The target is TsaE from Actinomycetota, a protein involved in making the tRNA modification threonylcarbamoyladenosine. The site in question spans a short strand, the loops around it and a nearby acidic helix.

Target sequence: MDDAELRITADPQETAQLAADLARALTPGDVVLISGDLGAGKTTFVRGACRALGITGRVTSPTFTIVRRYEDGRVPVSHLDLYRLADGVDDAALLEDELSADRVAFIEWPSAGLGGLAEERIAARVHLEHLPGERRSVRIERRAA

The starting minibinder has 63 residues, forming two helices joined by an aspartate-rich loop: QSERERIIQEFKAFLRRVNEYYDKKDAADDDDYDDDDDAADDADARKSLEMILYYKRKLKAAQ

This is the structural model for those sequences.
């Protein structure tokens, strides 16, 4: 097991800050896989990471658009939500440009159909779970240095 | 192959147009949890999803 961490966050701001801390280490070509149930904080996490990358524009869930691009930070970002691509087949081919080595990608609801994605590109796997109130359990498995 | 490559390029062009459309819509971030339930769920968003699924079917059929 690589650098794994479990954090309990008190509110959305703390969840976003945890993501900002992760984002400081991200470089072009890195992919972050983000899992969790509906409302667990996935997009809040992505927004926190994006702010740390210098992105100031709108960051909202791409559940129905599948892909959002954010180009105004220190590195181009692709924000993906694969929930509606149920079978995962051909996702890597269709999303090739979004997963290019010159971008950072945040993928909500990662699918098994990303089998063409090299493991060394996955900088972190993040899993969020609900706790009572605004608290969240955030598990982060980082790529070994 | 040429047919698969054509379908992939059409899909990529479609995604660019969808992204440009939604980039123009104003939305404010806030401090509340703002996950999947804040996604645009309107007729345009549902049509975009239908087209994306259409391209997936075409690509699968072209294998």
């Amino acid at each position: 097991m690589d650098d794994a961490e479990l954090r309990i966050t008190a509110d959305p701001q703390e969840t976003a800050q945890l993501a900002a801390d992760l984002a400081r280490a991200l470089t072009p070509g890195d992919v972050v896989l983000i899992s969790g149930d509906l409302g667990a904080g996935k997009t809040t996490f992505v927004r926190g990471a994006c702010r740390a990358l210098g992105i100031t524009g709108r960051v909202t869930s791409p559940t129905f658009t599948i892909v959002r691009r954010y180009e105004d930070g220190r590195v181009p970002v692709s924000h993906l939500d694969l929930y509606r691509l149920a079978d995962g087949v051909d996702d890597a081919a269709l999303l090739e440009d979004e997963l290019s080595a010159d971008r950072v990608a945040f993928i909500e609801w990662p699918s098994a159909g990303l089998g063409g994605l090299a493991e060394e590109r996955i900088a972190a796997r993040v899993h969020l779970e609900h706790l009572p109130g605004e608290r969240r359990s955030v598990r982060i498995e980082r790529r070994a240095a | 192959q040429s047919e698969r490559e054509r379908i992939i390029q059409e899909f990529k062009a479609f995604l660019r147009r969808v992204n440009e459309y939604y980039d123009k819509k104003d939305a404010a971030d806030d401090d509340d949890y703002d996950d999947d339930d804040d996604a645009a769920d309107d007729a345009d968003a549902r049509k975009s999803l239908e087209m994306i699924l259409y391209y997936k079917r075409k690509l699968k059929a072209a294998q």

Every structure and effect described here is predicted, and none rests on measurement. At the start, binder Leu49 and Ile52 rest against target Phe64 and Ile66 respectively, and binder Phe11 and Leu59 against target Leu94. Binder Arg4, Lys12 and Lys56 form salt bridges with acidic target residues. All replacements are made in the binder.

Q: The starting design is the current lead. What follows from changing aspartate 34 to leucine and aspartate 35 to serine?

A: Computed binding is about the same, and the current lead stays. Both loop aspartates only graze the target, around Thr44, so they may have little to lose. The mutant cannot be placed reliably.

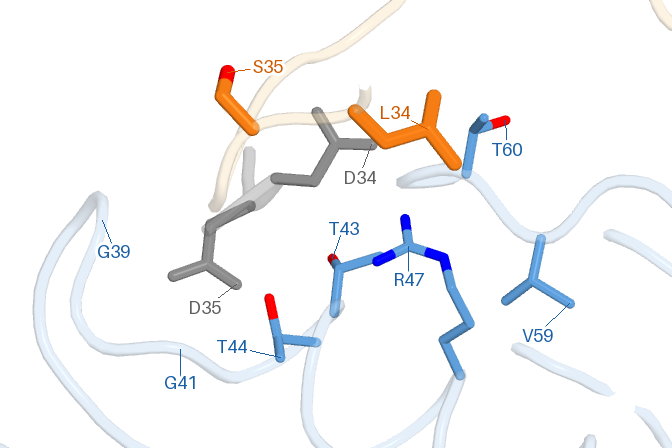
Aspartate 34 to leucine and aspartate 35 to serine, overlaid on the earlier pose near target Thr43, Thr44 and Arg47, with old side chains gray, new ones orange and target residues blue. These views use one predicted model apiece and draw its polar contacts as dashes; a bond that most other predictions lack is treated as absent in the text.

Q: How does aspartate 31 to glycine fare?

A: It is predicted to strengthen binding, and the mutant becomes the current lead. Neither residue holds a lasting contact. Elsewhere, binder Asp26 gains packing against target Arg58, while binder Asn19 loses its packing against target Arg68. Added flexibility or reduced charge may help the acidic loop settle.

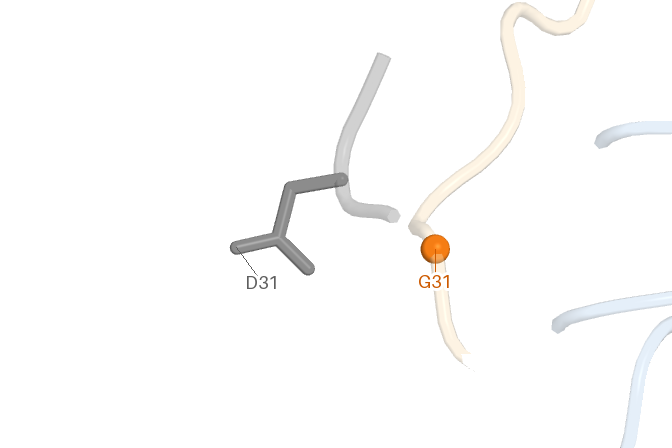
Aspartate 31 to glycine, with the old binder overlaid on the new pose and no target residue near enough to draw.

Q: What about alanine 39 to arginine with leucine 59 to phenylalanine?

A: This mutant is inferior by the score. Binder Ala39 lies against target Ser61, and binder Leu59 against target Asp90 and Leu94. Either larger side chain might fit poorly, but the new pose is too uncertain to tell.

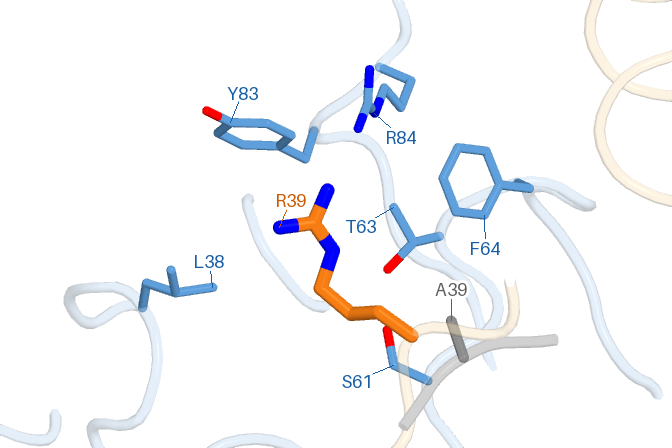
Alanine 39 to arginine, overlaid on the earlier pose near target Ser61, Phe64 and Arg84.

Q: What does leucine 49 to isoleucine do?

A: Computed binding goes down, and no dependable pose emerges. Leu49, on the binder's second helix, nestles against target Phe64, Ile66 and Arg84. Isoleucine is equally large but branches closer to the backbone, so shape probably matters here.

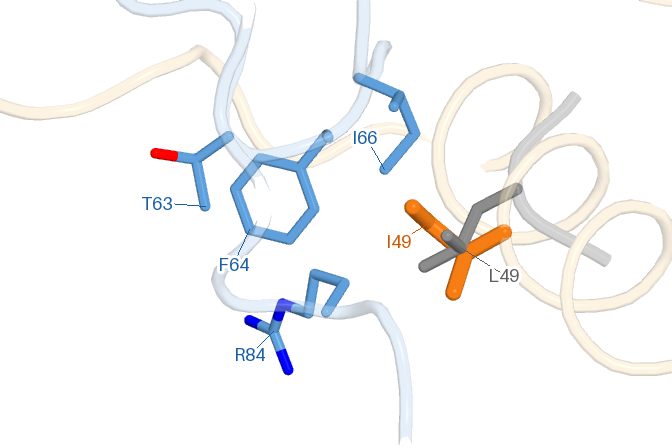
Leucine 49 to isoleucine beside target Phe64, Ile66 and Arg84.

Q: How does leucine 15 to phenylalanine with lysine 56 to phenylalanine compare?

A: The mutant is expected to be a weaker binder, and its placement is unclear. Binder Leu15 hardly meets the target, but Lys56 forms salt bridges with target Asp87 and Asp91 and hydrogen-bonds to the Val89 backbone. Phenylalanine can do neither, a plausible cost, although the replacements are not tested separately.

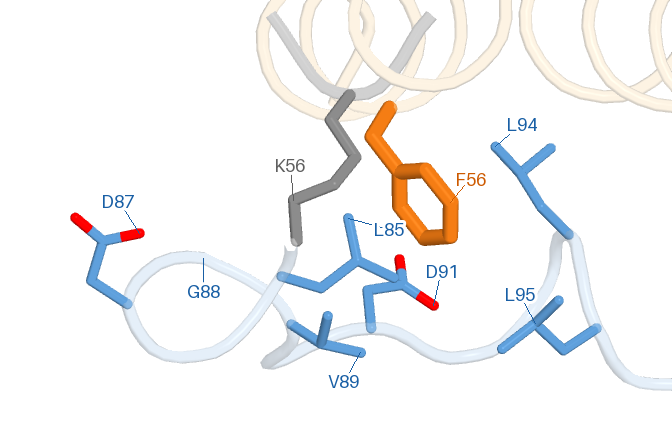
Lysine 56 to phenylalanine among target Asp87, Val89 and Asp91.

Q: What comes of tyrosine 33 to glutamate and alanine 39 to glutamate?

A: Computed binding goes up, and both replacements enter the current lead. Where binder Ala39 simply rests on target Ser61, Glu39 hydrogen-bonds to the target backbone at Ser61, Thr63, Phe64 and Thr65, bonds to the Thr65 side chain, and forms a salt bridge with Arg68. Binder position 33 largely lets go of target Arg58. A carboxylate cradled by the target loop is the likely benefit, though its share is not isolated.

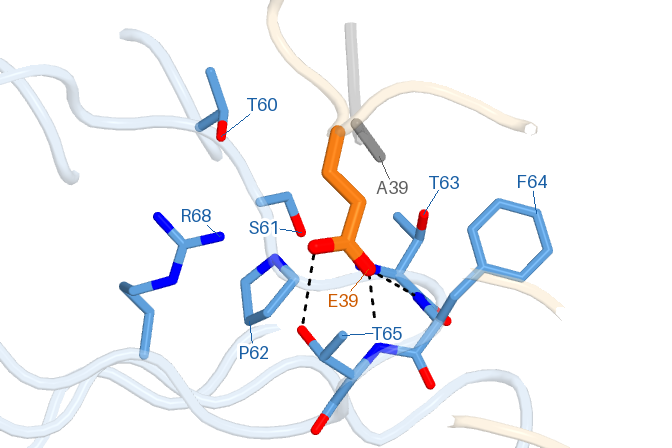
Alanine 39 to glutamate beside target Thr60 through Thr65 and Arg68.

Q: How does leucine 49 to isoleucine behave in this background?

A: It is predicted to weaken binding greatly, leaving the pose unresolved. Binder Leu49 still lies against target Phe64 and Arg84, and the altered loop apparently does not compensate for disturbing that fit.

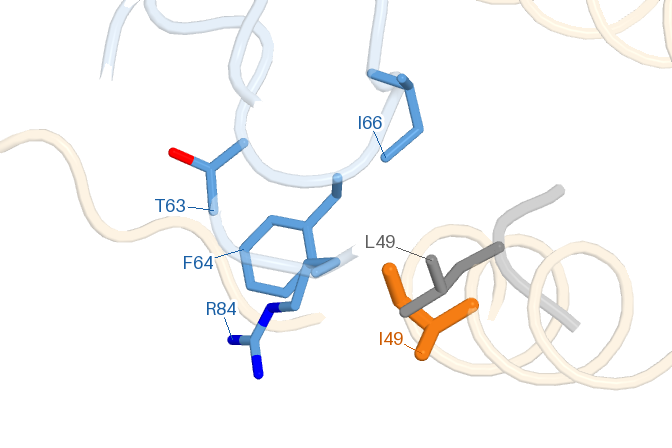
Leucine 49 to isoleucine near target Thr63, Phe64, Ile66 and Arg84.

Q: What about aspartate 26 to glutamate with leucine 49 to methionine?

A: The mutant is far inferior by the score. Binder Asp26 packs against target Arg58 and pairs with Arg68. A longer acid could upset that geometry, and unbranched methionine may cover target Phe64 less snugly, but without a trustworthy pose both ideas remain conjecture.

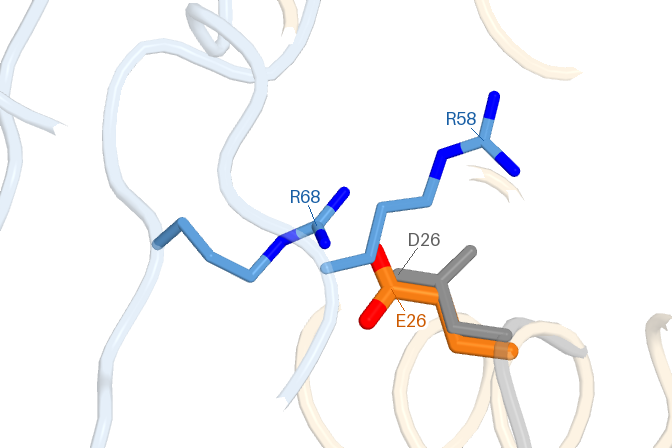
Aspartate 26 to glutamate, overlaid on the earlier pose near target Arg58 and Arg68.

Q: What results from serine 48 to asparagine plus leucine 49 to isoleucine?

A: Computed binding goes down sharply. Binder Ile49 keeps target Arg84 but loses Phe64, which binder Asn48 only brushes. The pose shifts, and new contacts, including a salt bridge from binder Glu33 to target Arg51, seem insufficient to make up the loss.

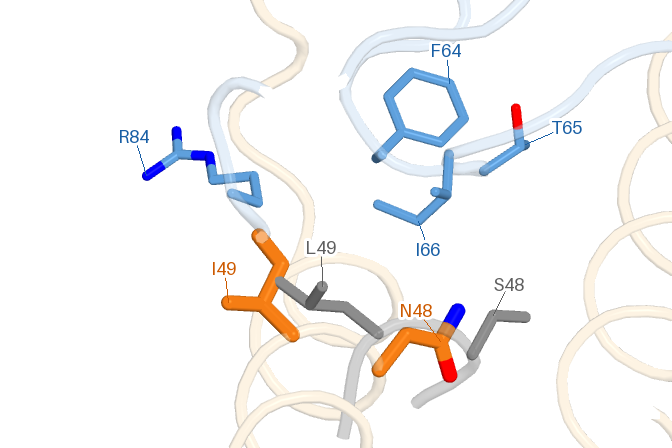
Leucine 49 to isoleucine and serine 48 to asparagine beside target Phe64, Thr65 and Arg84.

Q: How do aspartate 30 to glycine and serine 48 to asparagine fare together?

A: They are predicted to weaken binding. Binder position 30 has no persistent contact either way, while Asn48 sits more closely against target Thr65 than serine does. The contacts do not explain this result.

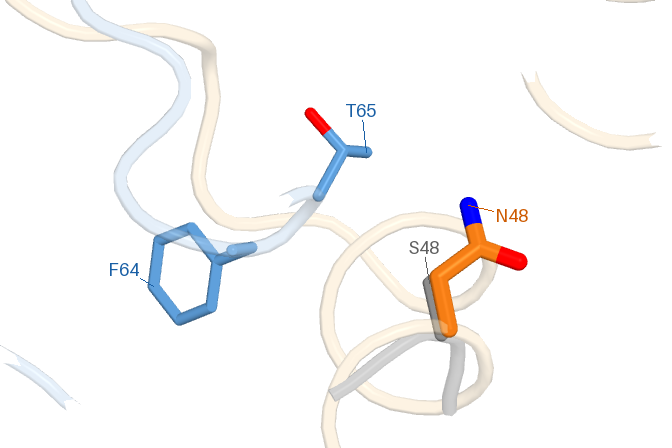
Serine 48 to asparagine beside target Phe64 and Thr65.

Q: What does aspartate 34 to proline do?

A: A weaker binder is expected. Both residues merely skim the target, but binder Asp36 loses a backbone hydrogen bond with target Arg47, and binder Glu39 its packing against target Phe64. Leucine here, in an earlier double mutant, makes little difference, so proline's rigidity may be the problem.

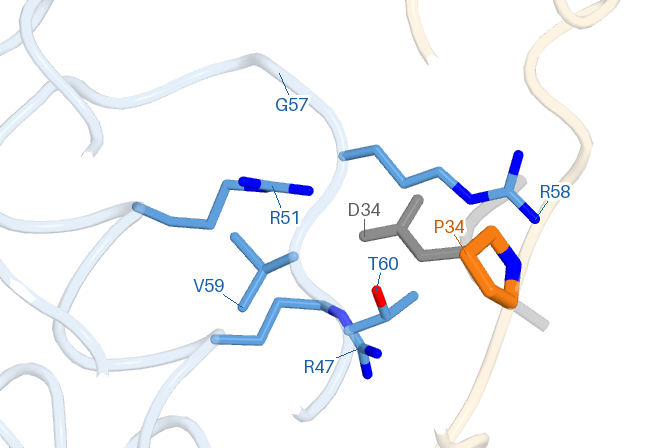
Aspartate 34 to proline near target Arg47, Arg51 and Arg58.

Q: What follows from valine 18 to alanine and glutamate 33 to aspartate?

A: Computed binding goes down a long way. Alanine, on the binder's first helix, loses valine's contact with target Thr65, while either acid at binder position 33 stays peripheral. Lost packing may contribute, but hardly explains so large a drop.

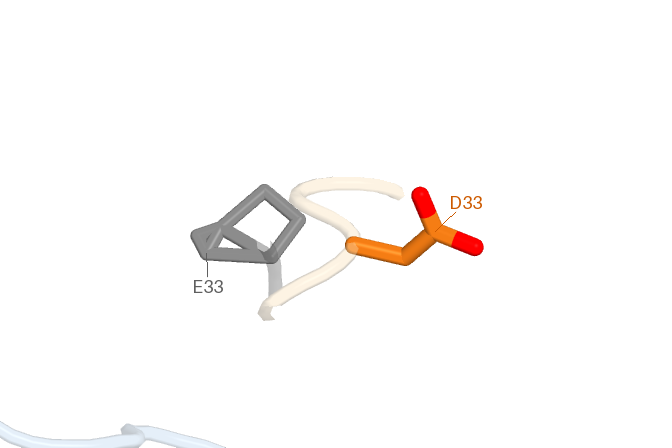
Glutamate 33 to aspartate, with no target residue near enough to draw.

Q: How does aspartate 23 to serine with aspartate 41 to glutamine compare?

A: This mutant is superior by the score and becomes the current lead. Binder Ser23 scarcely reaches the target, and Gln41 gives up aspartate's contact with target Phe64, so the benefit is probably indirect. Binder Asp26 and Asp29 gain contacts with target Arg58, and binder Asn19 trades hydrogen bonds to the target backbone for one to Glu98. Binder Val18, meanwhile, leaves target Thr65.

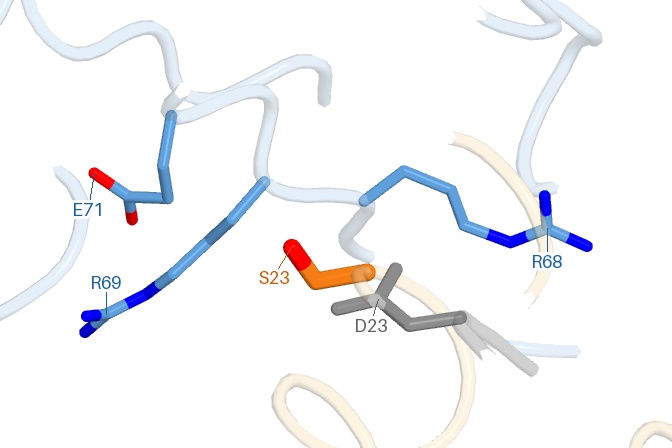
Aspartate 23 to serine near target Arg68, Arg69 and Glu71.

Q: What do serine 48 to asparagine and leucine 49 to isoleucine do now?

A: The mutant is expected to be a much weaker binder. Binder Ile49 keeps target Phe64 but loses Ile66 and Arg84, while binder Asn48 makes only glancing contact. Incomplete packing again seems a likely cause.

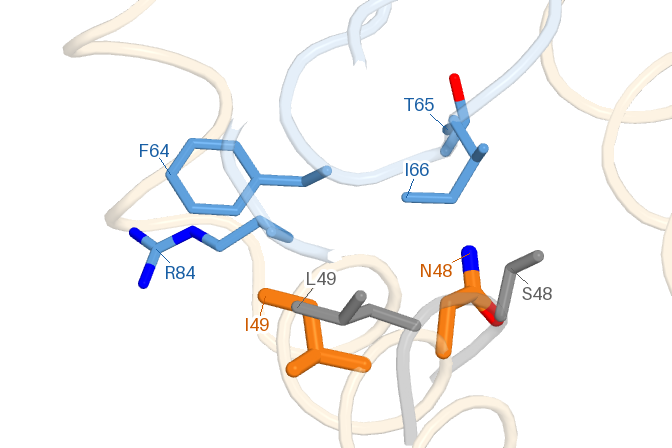
Leucine 49 to isoleucine and serine 48 to asparagine near target Phe64, Ile66 and Arg84.

Q: What about alanine 40 to methionine with leucine 49 to isoleucine?

A: The pair is predicted to weaken binding greatly. Both binder positions lose target Phe64, and Ile49 also parts from target Ile66. Uncovering this hydrophobic patch is probably costly.

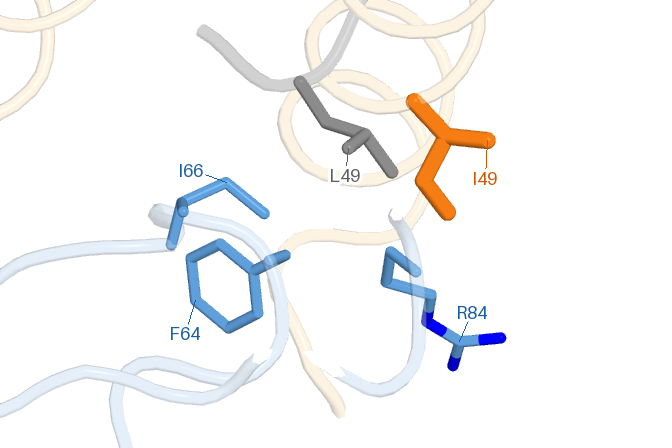
Leucine 49 to isoleucine with target Phe64, Ile66 and Arg84.

Q: How does tyrosine 22 to phenylalanine fare?

A: Computed binding goes down. The ring still lies against target Thr65 and Arg68, but binder Asp26 loses its backbone hydrogen bond with target Arg58, and binder Leu49 loses target Ile66. The hydroxyl may help position the binder, though no hydrogen bond from it to the target is seen.

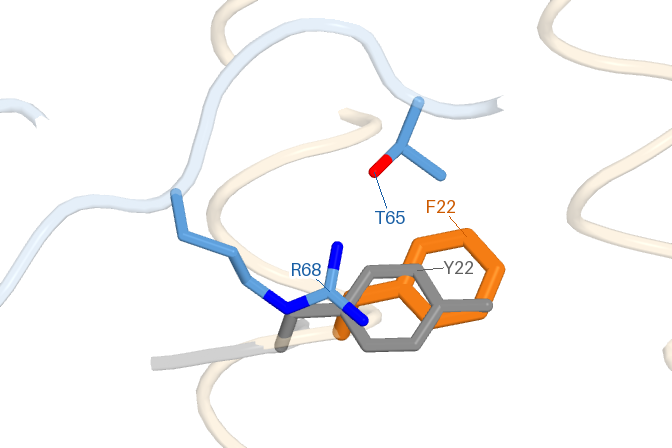
Tyrosine 22 to phenylalanine beside target Thr65 and Arg68.

Q: What happens when tyrosine 22 to phenylalanine accompanies leucine 49 to isoleucine?

A: By the score, the mutant is far inferior to the current lead. Binder Phe22 loses target Arg68, binder Ile49 loses target Ile66, and contacts with target Arg58 thin out. The drop exceeds that for Phe22 alone, suggesting an added cost from isoleucine.

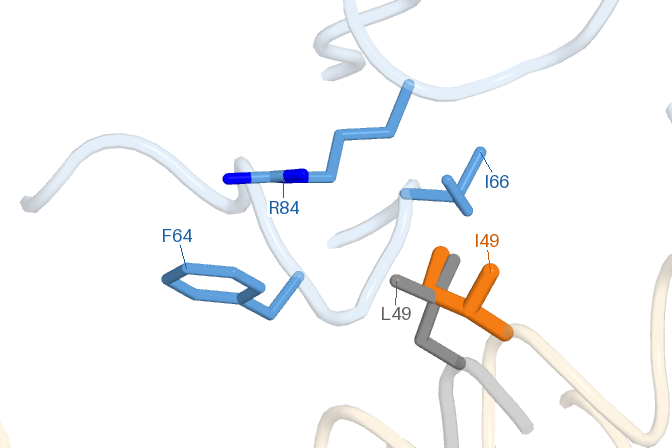
Leucine 49 to isoleucine alongside target Phe64, Ile66 and Arg84.

The best design carries aspartate 23 to serine, aspartate 31 to glycine, tyrosine 33 to glutamate, alanine 39 to glutamate and aspartate 41 to glutamine. It is far superior to the start by the score, and its interface is predicted with moderate confidence.

Final sequence: QSERERIIQEFKAFLRRVNEYYSKKDAADDGDEDDDDDEAQDADARKSLEMILYYKRKLKAAQ

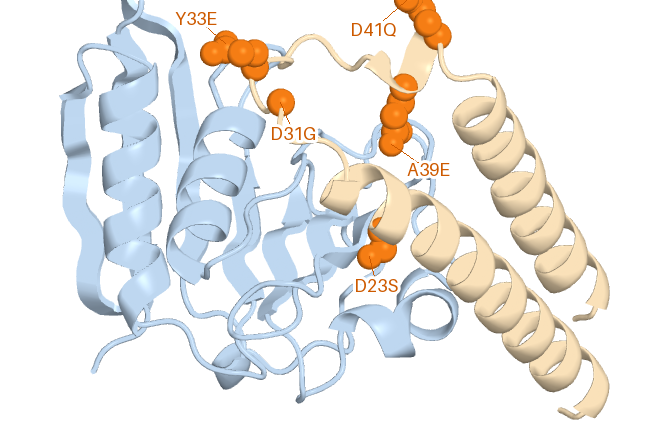
The whole final complex, with the target pale blue, the binder pale orange and side chains that differ from the start as orange spheres.

Against this target, the predictions favor a hydrophobic center flanked by matched charges. Binder position 49 is best served by leucine, which spans target Phe64, Ile66 and Arg84, while binder Ile52, Phe11 and Leu59 add nonpolar packing. Glutamate suits binder position 39, where it reaches the target's Thr63 to Thr65 backbone and Arg68, and tyrosine is preferred to phenylalanine at binder position 22. Binder acids, including Asp26, meet the target's arginines, while binder Arg4, Lys12 and Lys56 face its acidic stretch.

The predictions chiefly warn against isoleucine at binder position 49, and also against proline at 34. Arginine at 39, phenylalanine at 56 and alanine at 18 are suspect, but appear only in double mutants. Removing peripheral aspartates sometimes improves computed binding, but not consistently, so each needs its own test.